The starting design is an antibody Fv modelled against a TFIIB-type zinc ribbon-containing protein from Methanomicrobia. Its heavy chain lies across a target helix and a neighbouring loop, while its light chain covers a glycine-rich loop and the adjoining strands. All structures and binding effects here are computed, and however plausible, none has been measured.

Target: MEEDFSIEPDEKMIKVCPVCGNSDLYYEAGGYMGMVYHCKNCGYIGSLVVEANEEMIKKIKEDYRSEKDKKNE

Starting design: VH: QVQLVQSGAEVKKPGASVKVSCKASGYNFTRLIFNWVRQAPGQGLEWIGWIFALIGRAKYNEKFKGRVTMTRDTSISTAYMELSRLRSDDTAVYYCATFPVSPNNYEQYWGQGTLVTVSS VL: DIQMTQSPSSLSASVGDRVTITCKASQNVFRFLAWFQQKPGKAPKALIYSATSLSSGVPSRFSGSGSGTDFTLTISSLQPEDFATYYCQQSGGQRVTFGQGTKLEIK

Folding the sequences together gives this model.
Amino acid sequence: MEEDFSIEPDEKMIKVCPVCGNSDLYYEAGGYMGMVYHCKNCGYIGSLVVEANEEMIKKIKEDYRSEKDKKNE
Amino acid sequence: QVQLVQSGAEVKKPGASVKVSCKASGYNFTRLIFNWVRQAPGQGLEWIGWIFALIGRAKYNEKFKGRVTMTRDTSISTAYMELSRLRSDDTAVYYCATFPVSPNNYEQYWGQGTLVTVSS
Amino acid sequence: DIQMTQSPSSLSASVGDRVTITCKASQNVFRFLAWFQQKPGKAPKALIYSATSLSSGVPSRFSGSGSGTDFTLTISSLQPEDFATYYCQQSGGQRVTFGQGTKLEIK
Repeated sequence: MEEDFSIEPDEKMIKVCPVCGNSDLYYEAGGYMGMVYHCKNCGYIGSLVVEANEEMIKKIKEDYRSEKDKKNE
Repeated sequence: QVQLVQSGAEVKKPGASVKVSCKASGYNFTRLIFNWVRQAPGQGLEWIGWIFALIGRAKYNEKFKGRVTMTRDTSISTAYMELSRLRSDDTAVYYCATFPVSPNNYEQYWGQGTLVTVSS
Repeated sequence: DIQMTQSPSSLSASVGDRVTITCKASQNVFRFLAWFQQKPGKAPKALIYSATSLSSGVPSRFSGSGSGTDFTLTISSLQPEDFATYYCQQSGGQRVTFGQGTKLEIK
């Protein structure tokens, strides 16, 4: 039973920054239900993190790079 | 300025499903988080869940366990909330509300609301 | 869930009054607190995000303060258009929750 929630083969989900897709996150607890993540890459601070597989991470990173390119124009 | 336009009012019978749409403009759709919130007549605001438009990951309020599905179609900049097995106490105005996925701006924008009436 | 308790539940005030509404979180929500105004038959309108930041187009008579668990919305000089219901919202946890609302009525 303890492996039931992990039956899906090979799909690794890791916590990443929703802004930039980077996994270099610092975690800070605000009680038993409150938590804040700090992204060391882009400076995002928030309670929202995304559990993402490799394909999702790629999309977040591509979208982030696209947004940076628009701002540099 | 994010603008959100929701689908029109719906009248449903108990046991049916409803799918409310929320079309966004004025911002990069993929950089938005969509919250869905409802308000029963004379009541306060109740959070249903959110969806991250870019990757389609969603989180639902446990209260709606097994009855709610949130999706989106990035090609038409539209988020959806579907509520199944409707009951009369699901009668409410359903709102979408967004905020950007951004390191420094968390300003929120609301759709106009969609009245869903569930009656026999 | 993180519970949000607003005080008062309702109040009566006159045009020109200074009004304060408080919102208390059951746990630390850091600065992830927003304030909304809602008039009958209308969608909520954003007033304050991140506890203290004024949303676009909101008059400067509105201000927010606090962090952690104790937050305040202040209207420095009440105008006729400010009579409405006010809600706080936290997003500092895994789920979003709203306060029960504060109805501000004309005296």

Numbering runs sequentially along each chain. Heavy-chain CDR-H1 meets the target's acidic D63 and E67, CDR-H2 covers its hydrophobic V50, M56 and I60, and CDR-H3 rests on P18 and V19. The light chain mainly holds target residues 28 to 36 and reaches S47.

Heavy-chain R31→Y is predicted to hinder binding. In CDR-H1, the arginine forms a salt bridge with target D63 and a hydrogen bond to the V19 backbone. Tyrosine still lies against D63 and E67 and bonds to the D63 backbone, but loses both original links. A neutral ring seems a poor substitute for a cation beside these acids.

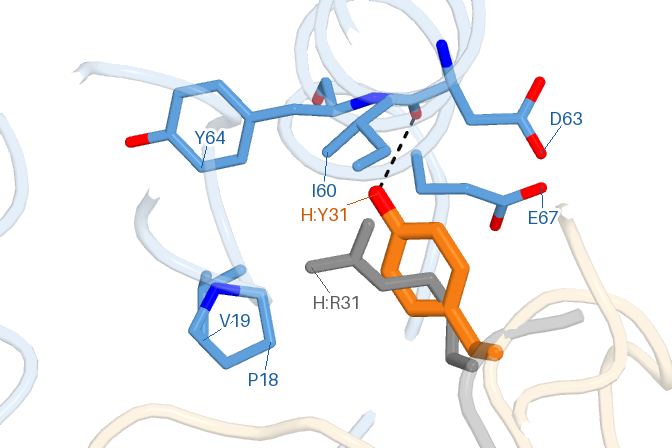
Heavy-chain R31→Y near target V19, D63 and E67, with the old side chain gray, the new one orange and target residues blue. The close-ups each come from a single predicted structure, whose polar contacts are dashed; the discussion ignores those that don't recur across predictions.

The light-chain N28→S variant is expected to engage the target about as strongly as the running best, still the starting design. This CDR-L1 asparagine rests on target G30 and shares a backbone hydrogen bond with it, whereas serine only grazes Y32, M33 and G34. Light-chain Q27 also loses its bonds to that loop, while light-chain F32 gains contact with target S47. The contacts do not explain why the losses cost so little, and the change is not kept.

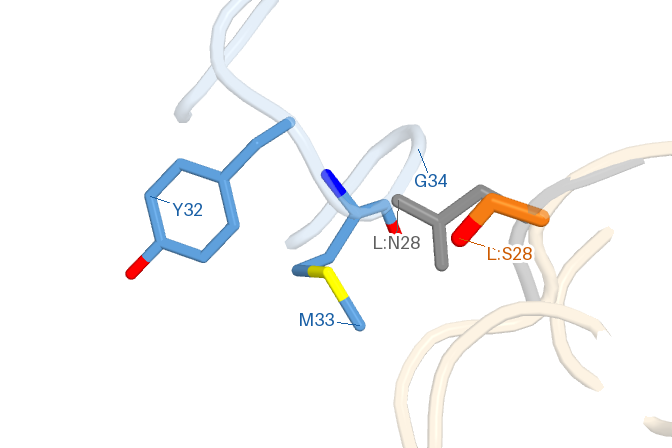
Light-chain N28→S beside target Y32, M33 and G34, with the old binder overlaid on the new pose.

In terms of predicted binding, heavy-chain L54→Y/light-chain G93→H is a large step backward. The CDR-H2 leucine sits against target I60 and D63, and the CDR-L3 glycine skims M33, G34 and S47. Both replacements add bulk, but the variant has no reliable pose, so neither can be singled out.

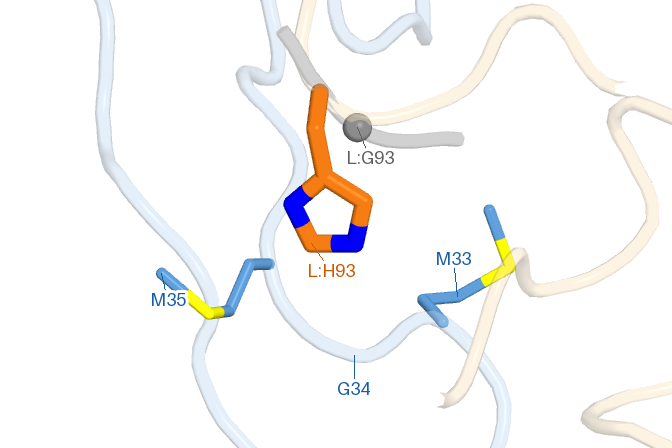
Light-chain G93→H beside target M33, G34 and M35.

Swap in heavy-chain I55→F/S102→N and the modelled binder ends up weaker. In CDR-H2, phenylalanine keeps the isoleucine's contacts with target V50, M56 and I60 and adds F5. In CDR-H3, position 102 stays marginal, near target V19. However, heavy-chain F52, L54 and R57 each lose a contact with the helix, suggesting that the ring may displace its neighbours, though the asparagine could contribute.

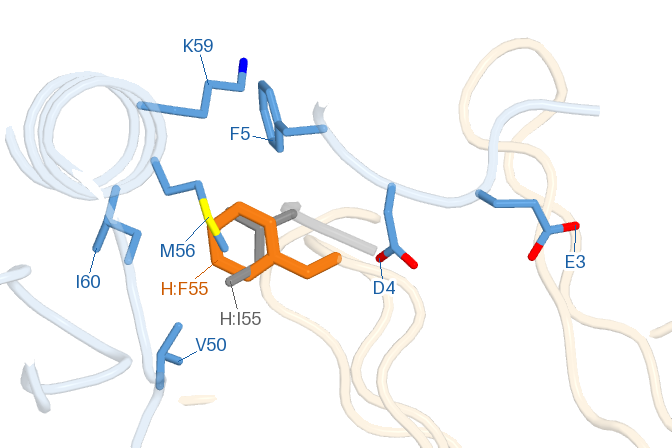
Heavy-chain I55→F among target F5, V50, M56 and I60.

Heavy-chain L54→Y/light-chain F30→Y is likely to be highly detrimental to binding. Light-chain F30, in CDR-L1, lies on target E28, G30 and V36, and tyrosine adds just a hydroxyl to it. With no dependable pose there are no new contacts to read, but the return of heavy-chain Y54 raises suspicion.

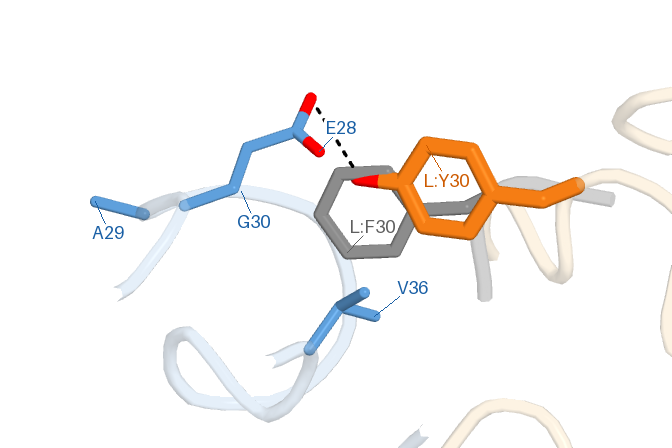
Light-chain F30→Y near target E28, A29, G30 and V36.

Scoring heavy-chain L54→Y/light-chain N28→Y suggests far poorer binding. The original residues touch the target helix and G30 respectively, and again the variant finds no convincing placement. L54→Y is never tried alone, but the same collapse with different partners points to it. The site against target I60 and D63 probably cannot accommodate a long, rigid ring.

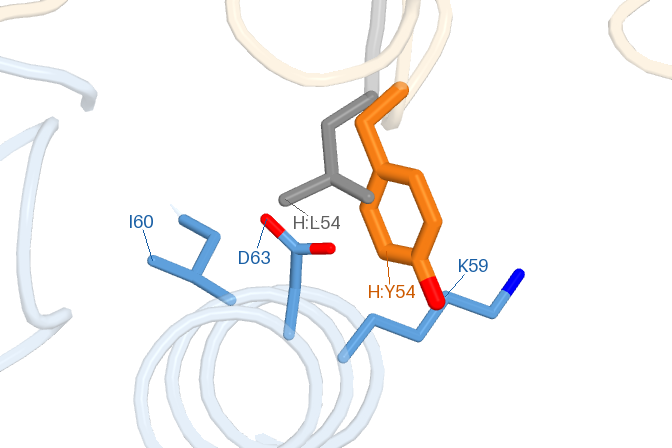
Heavy-chain L54→Y against target K59, I60 and D63.

Heavy-chain R31→K/light-chain G93→L is predicted to impair binding. Lysine preserves the salt bridge to target D63 but not the arginine's bond to the V19 backbone. Leucine makes fuller contact with target M33, G34 and M35 than glycine does, yet neighbouring light-chain G92 loses its backbone bond to M35. Either loss could matter, and the starting design remains the running best.

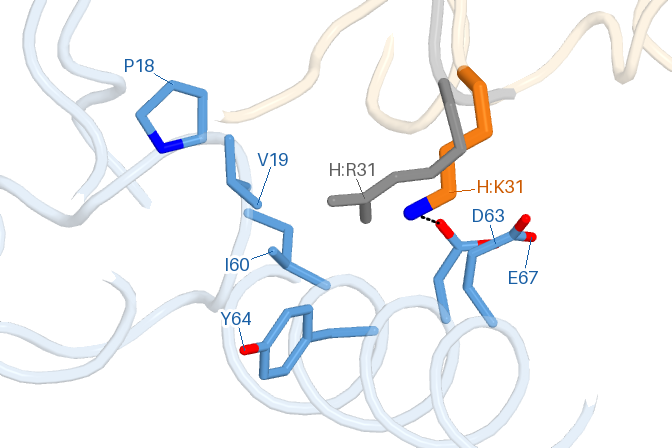
Heavy-chain R31→K near target V19, D63 and E67.

The heavy-chain F52→Y/R57→K variant is computed to engage the target more strongly than the running best. Both positions are in CDR-H2. Tyrosine keeps the ring on target P18 and V50, gives up I60, and adds a hydrogen bond to the P18 backbone. Lysine, like arginine, bonds to the E51 backbone and leans on M56. The added hydroxyl is the more obvious explanation, although the changes are not separated. Both are carried forward.

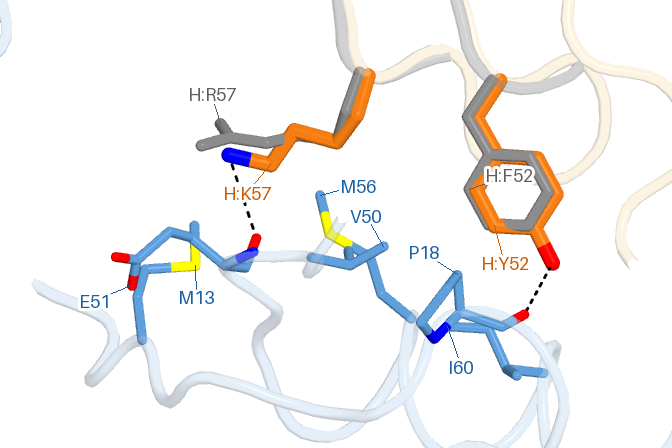
Heavy-chain R57→K and F52→Y near target P18, V50, E51 and M56.

For predicted binding, heavy-chain R31→F/Y52→L is a major setback from the new running best. It removes the arginine's salt bridge to target D63 and the groups that bond to the V19 and P18 backbones. No trustworthy pose emerges, plausibly because two polar anchors disappear together.

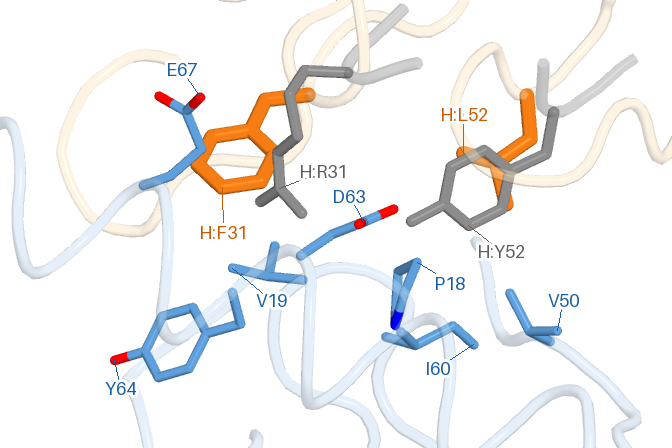
Heavy-chain R31→F and Y52→L around target P18, V19, V50 and D63.

Put in light-chain G92→L and the result is a stronger binder in the model. The CDR-L3 glycine offers a backbone hydrogen bond to target M35, which leucine trades for packing against G34 and M35. Nearby, light-chain Q27, F30 and Q94 gain contacts with target G31, A29 and L48 respectively, although contacts with I45 and S47 are lost. Covering this patch with a hydrophobic side chain appears to outweigh the losses, and L92 joins the running best.

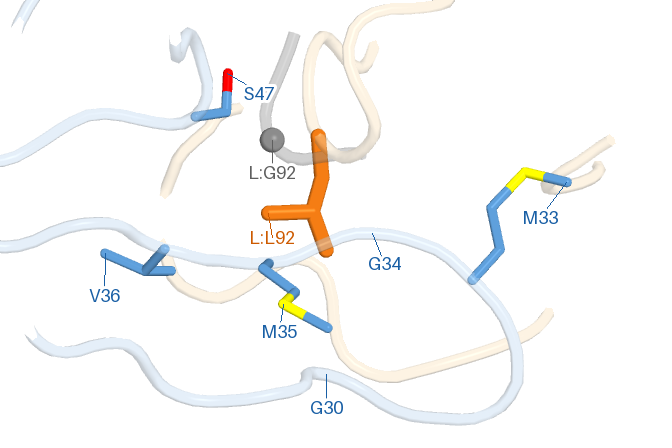
Light-chain G92→L beside target G34, M35 and V36.

Heavy-chain S102→T is likely neutral for binding. Serine and threonine alike only brush target V19 and Y44, so the extra methyl has little to bury. A new bond elsewhere, from light-chain Q94 to the target V49 backbone, brings no clear gain, and serine stays.

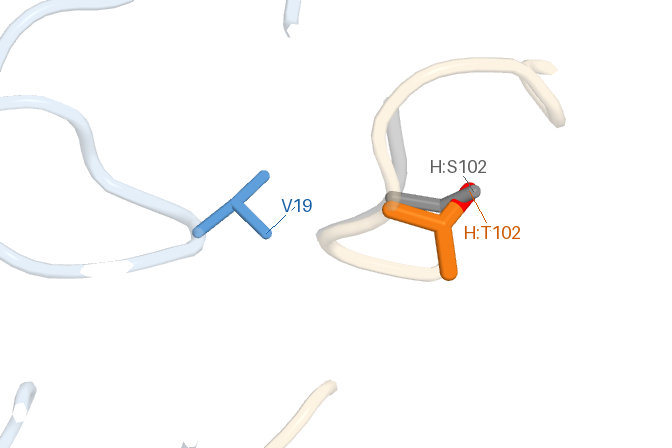
Heavy-chain S102→T near target V19.

The calculation for heavy-chain I55→W/P103→G suggests poorer binding. Isoleucine touches target F5 and I60 in the running best, while tryptophan settles on L48, V50 and M56. Glycine surrenders most of the CDR-H3 proline's contact with target V19. CDR-H1 rearranges too, with heavy-chain R31 switching its salt bridge from D63 to E67 and heavy-chain N28 losing its bond to E67. Bulk at 55 or added flexibility at 103 could be responsible.

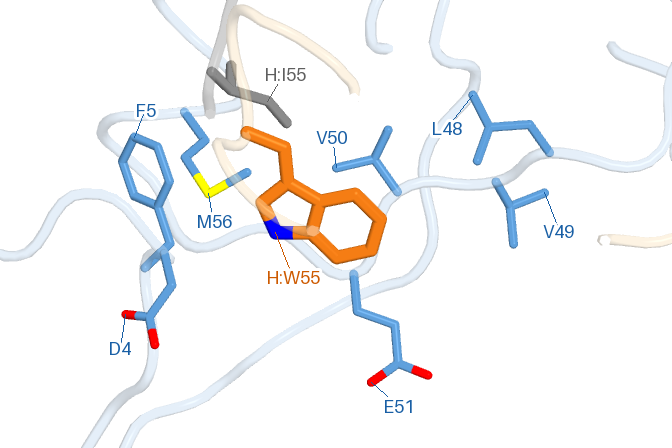
Heavy-chain I55→W among target F5, L48, V50 and M56.

Heavy-chain T30→N/P103→K is predicted to help binding. In CDR-H1, asparagine gives up the threonine's hydrogen bond to target D63. Lysine trades the proline's contact with V19 for a bond to the C42 backbone and packing along G43 and Y44, while heavy-chain R31 gains bonds to the P18 and I60 backbones. The lysine's reach is an attractive explanation, but the asparagine may also let R31 settle differently. The pair becomes part of the running best.

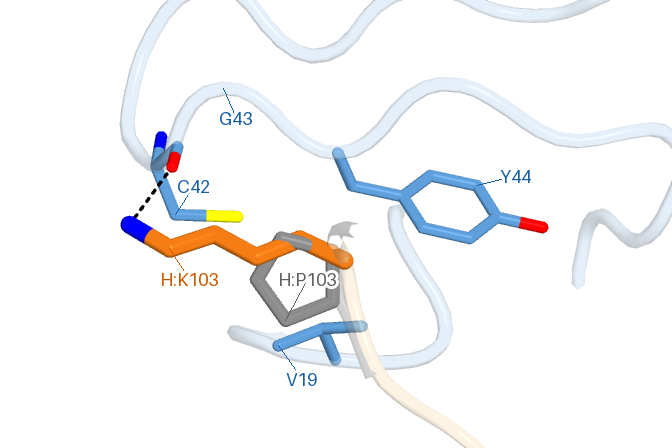
Heavy-chain P103→K near target V19, C42, G43 and Y44.

The heavy-chain I33→V variant is expected to hold the target about as well as the running best. Shortening this CDR-H1 side chain leaves only a glancing contact with target L48. That may cost little because heavy-chain W50 also covers L48. Isoleucine is retained.

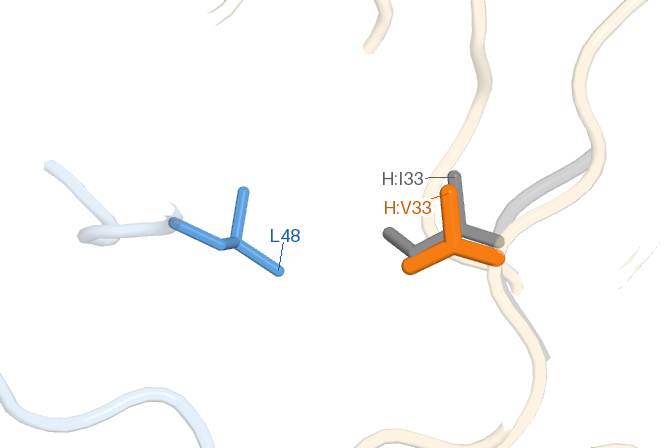
Heavy-chain I33→V beside target L48.

In modelled binding, heavy-chain N30→H/R31→V is a step backward. Histidine bonds to target D63 and E67, where asparagine hardly makes contact. Valine, however, loses the arginine's salt bridge to D63 and its bonds to the P18, V19 and I60 backbones. The histidine apparently cannot make up for that network, and the pair is dropped.

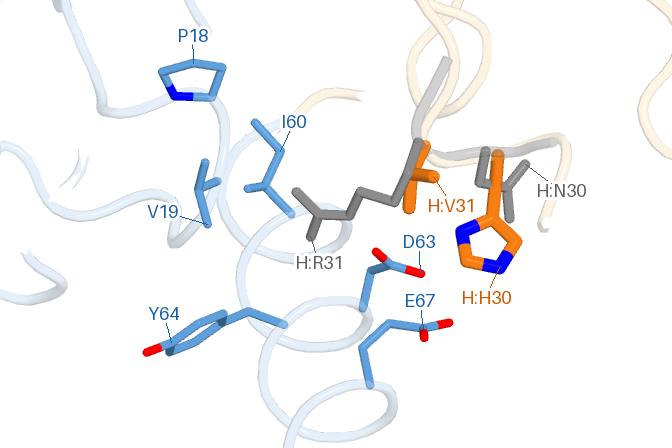
Heavy-chain R31→V and N30→H near target P18, V19, I60, D63 and E67.

The best design overall carries heavy-chain T30→N/F52→Y/R57→K/P103→K and light-chain G92→L. It has a confidently modelled interface and is predicted to bind far better than the start.

Final design: VH: QVQLVQSGAEVKKPGASVKVSCKASGYNFNRLIFNWVRQAPGQGLEWIGWIYALIGKAKYNEKFKGRVTMTRDTSISTAYMELSRLRSDDTAVYYCATFPVSKNNYEQYWGQGTLVTVSS VL: DIQMTQSPSSLSASVGDRVTITCKASQNVFRFLAWFQQKPGKAPKALIYSATSLSSGVPSRFSGSGSGTDFTLTISSLQPEDFATYYCQQSLGQRVTFGQGTKLEIK

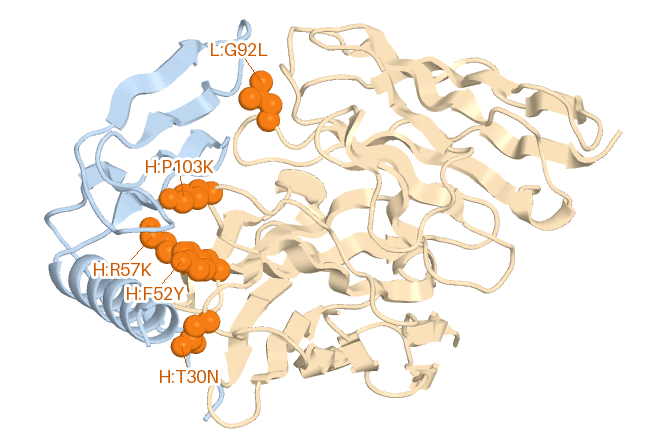
The final complex, with the target pale blue, the binder pale orange and side chains that differ from the start shown as orange spheres.

Against this target, the predictions favor arginine at heavy-chain 31, where one side chain pairs with target D63 and bonds to nearby backbone. Every variant replacing it fares worse, even one that keeps the charge. They also favor side chains that pack while donating a hydrogen bond to target backbone: heavy-chain Y52 at P18, K57 at E51 and K103 at C42, though each arrives with a partner change. Aliphatic residues suit heavy-chain 54 and 55 against the helix, and leucine suits light-chain 92 over target G34 and M35, with light-chain F30 and F32 covering V36. Heavy-chain 33 and 102 and light-chain 28 tolerate the conservative changes tried, without gain. On the evidence of paired changes, the predictions argue against large rings at heavy-chain 54 and 55, especially tyrosine at 54, and more tentatively against bulk at light-chain 93.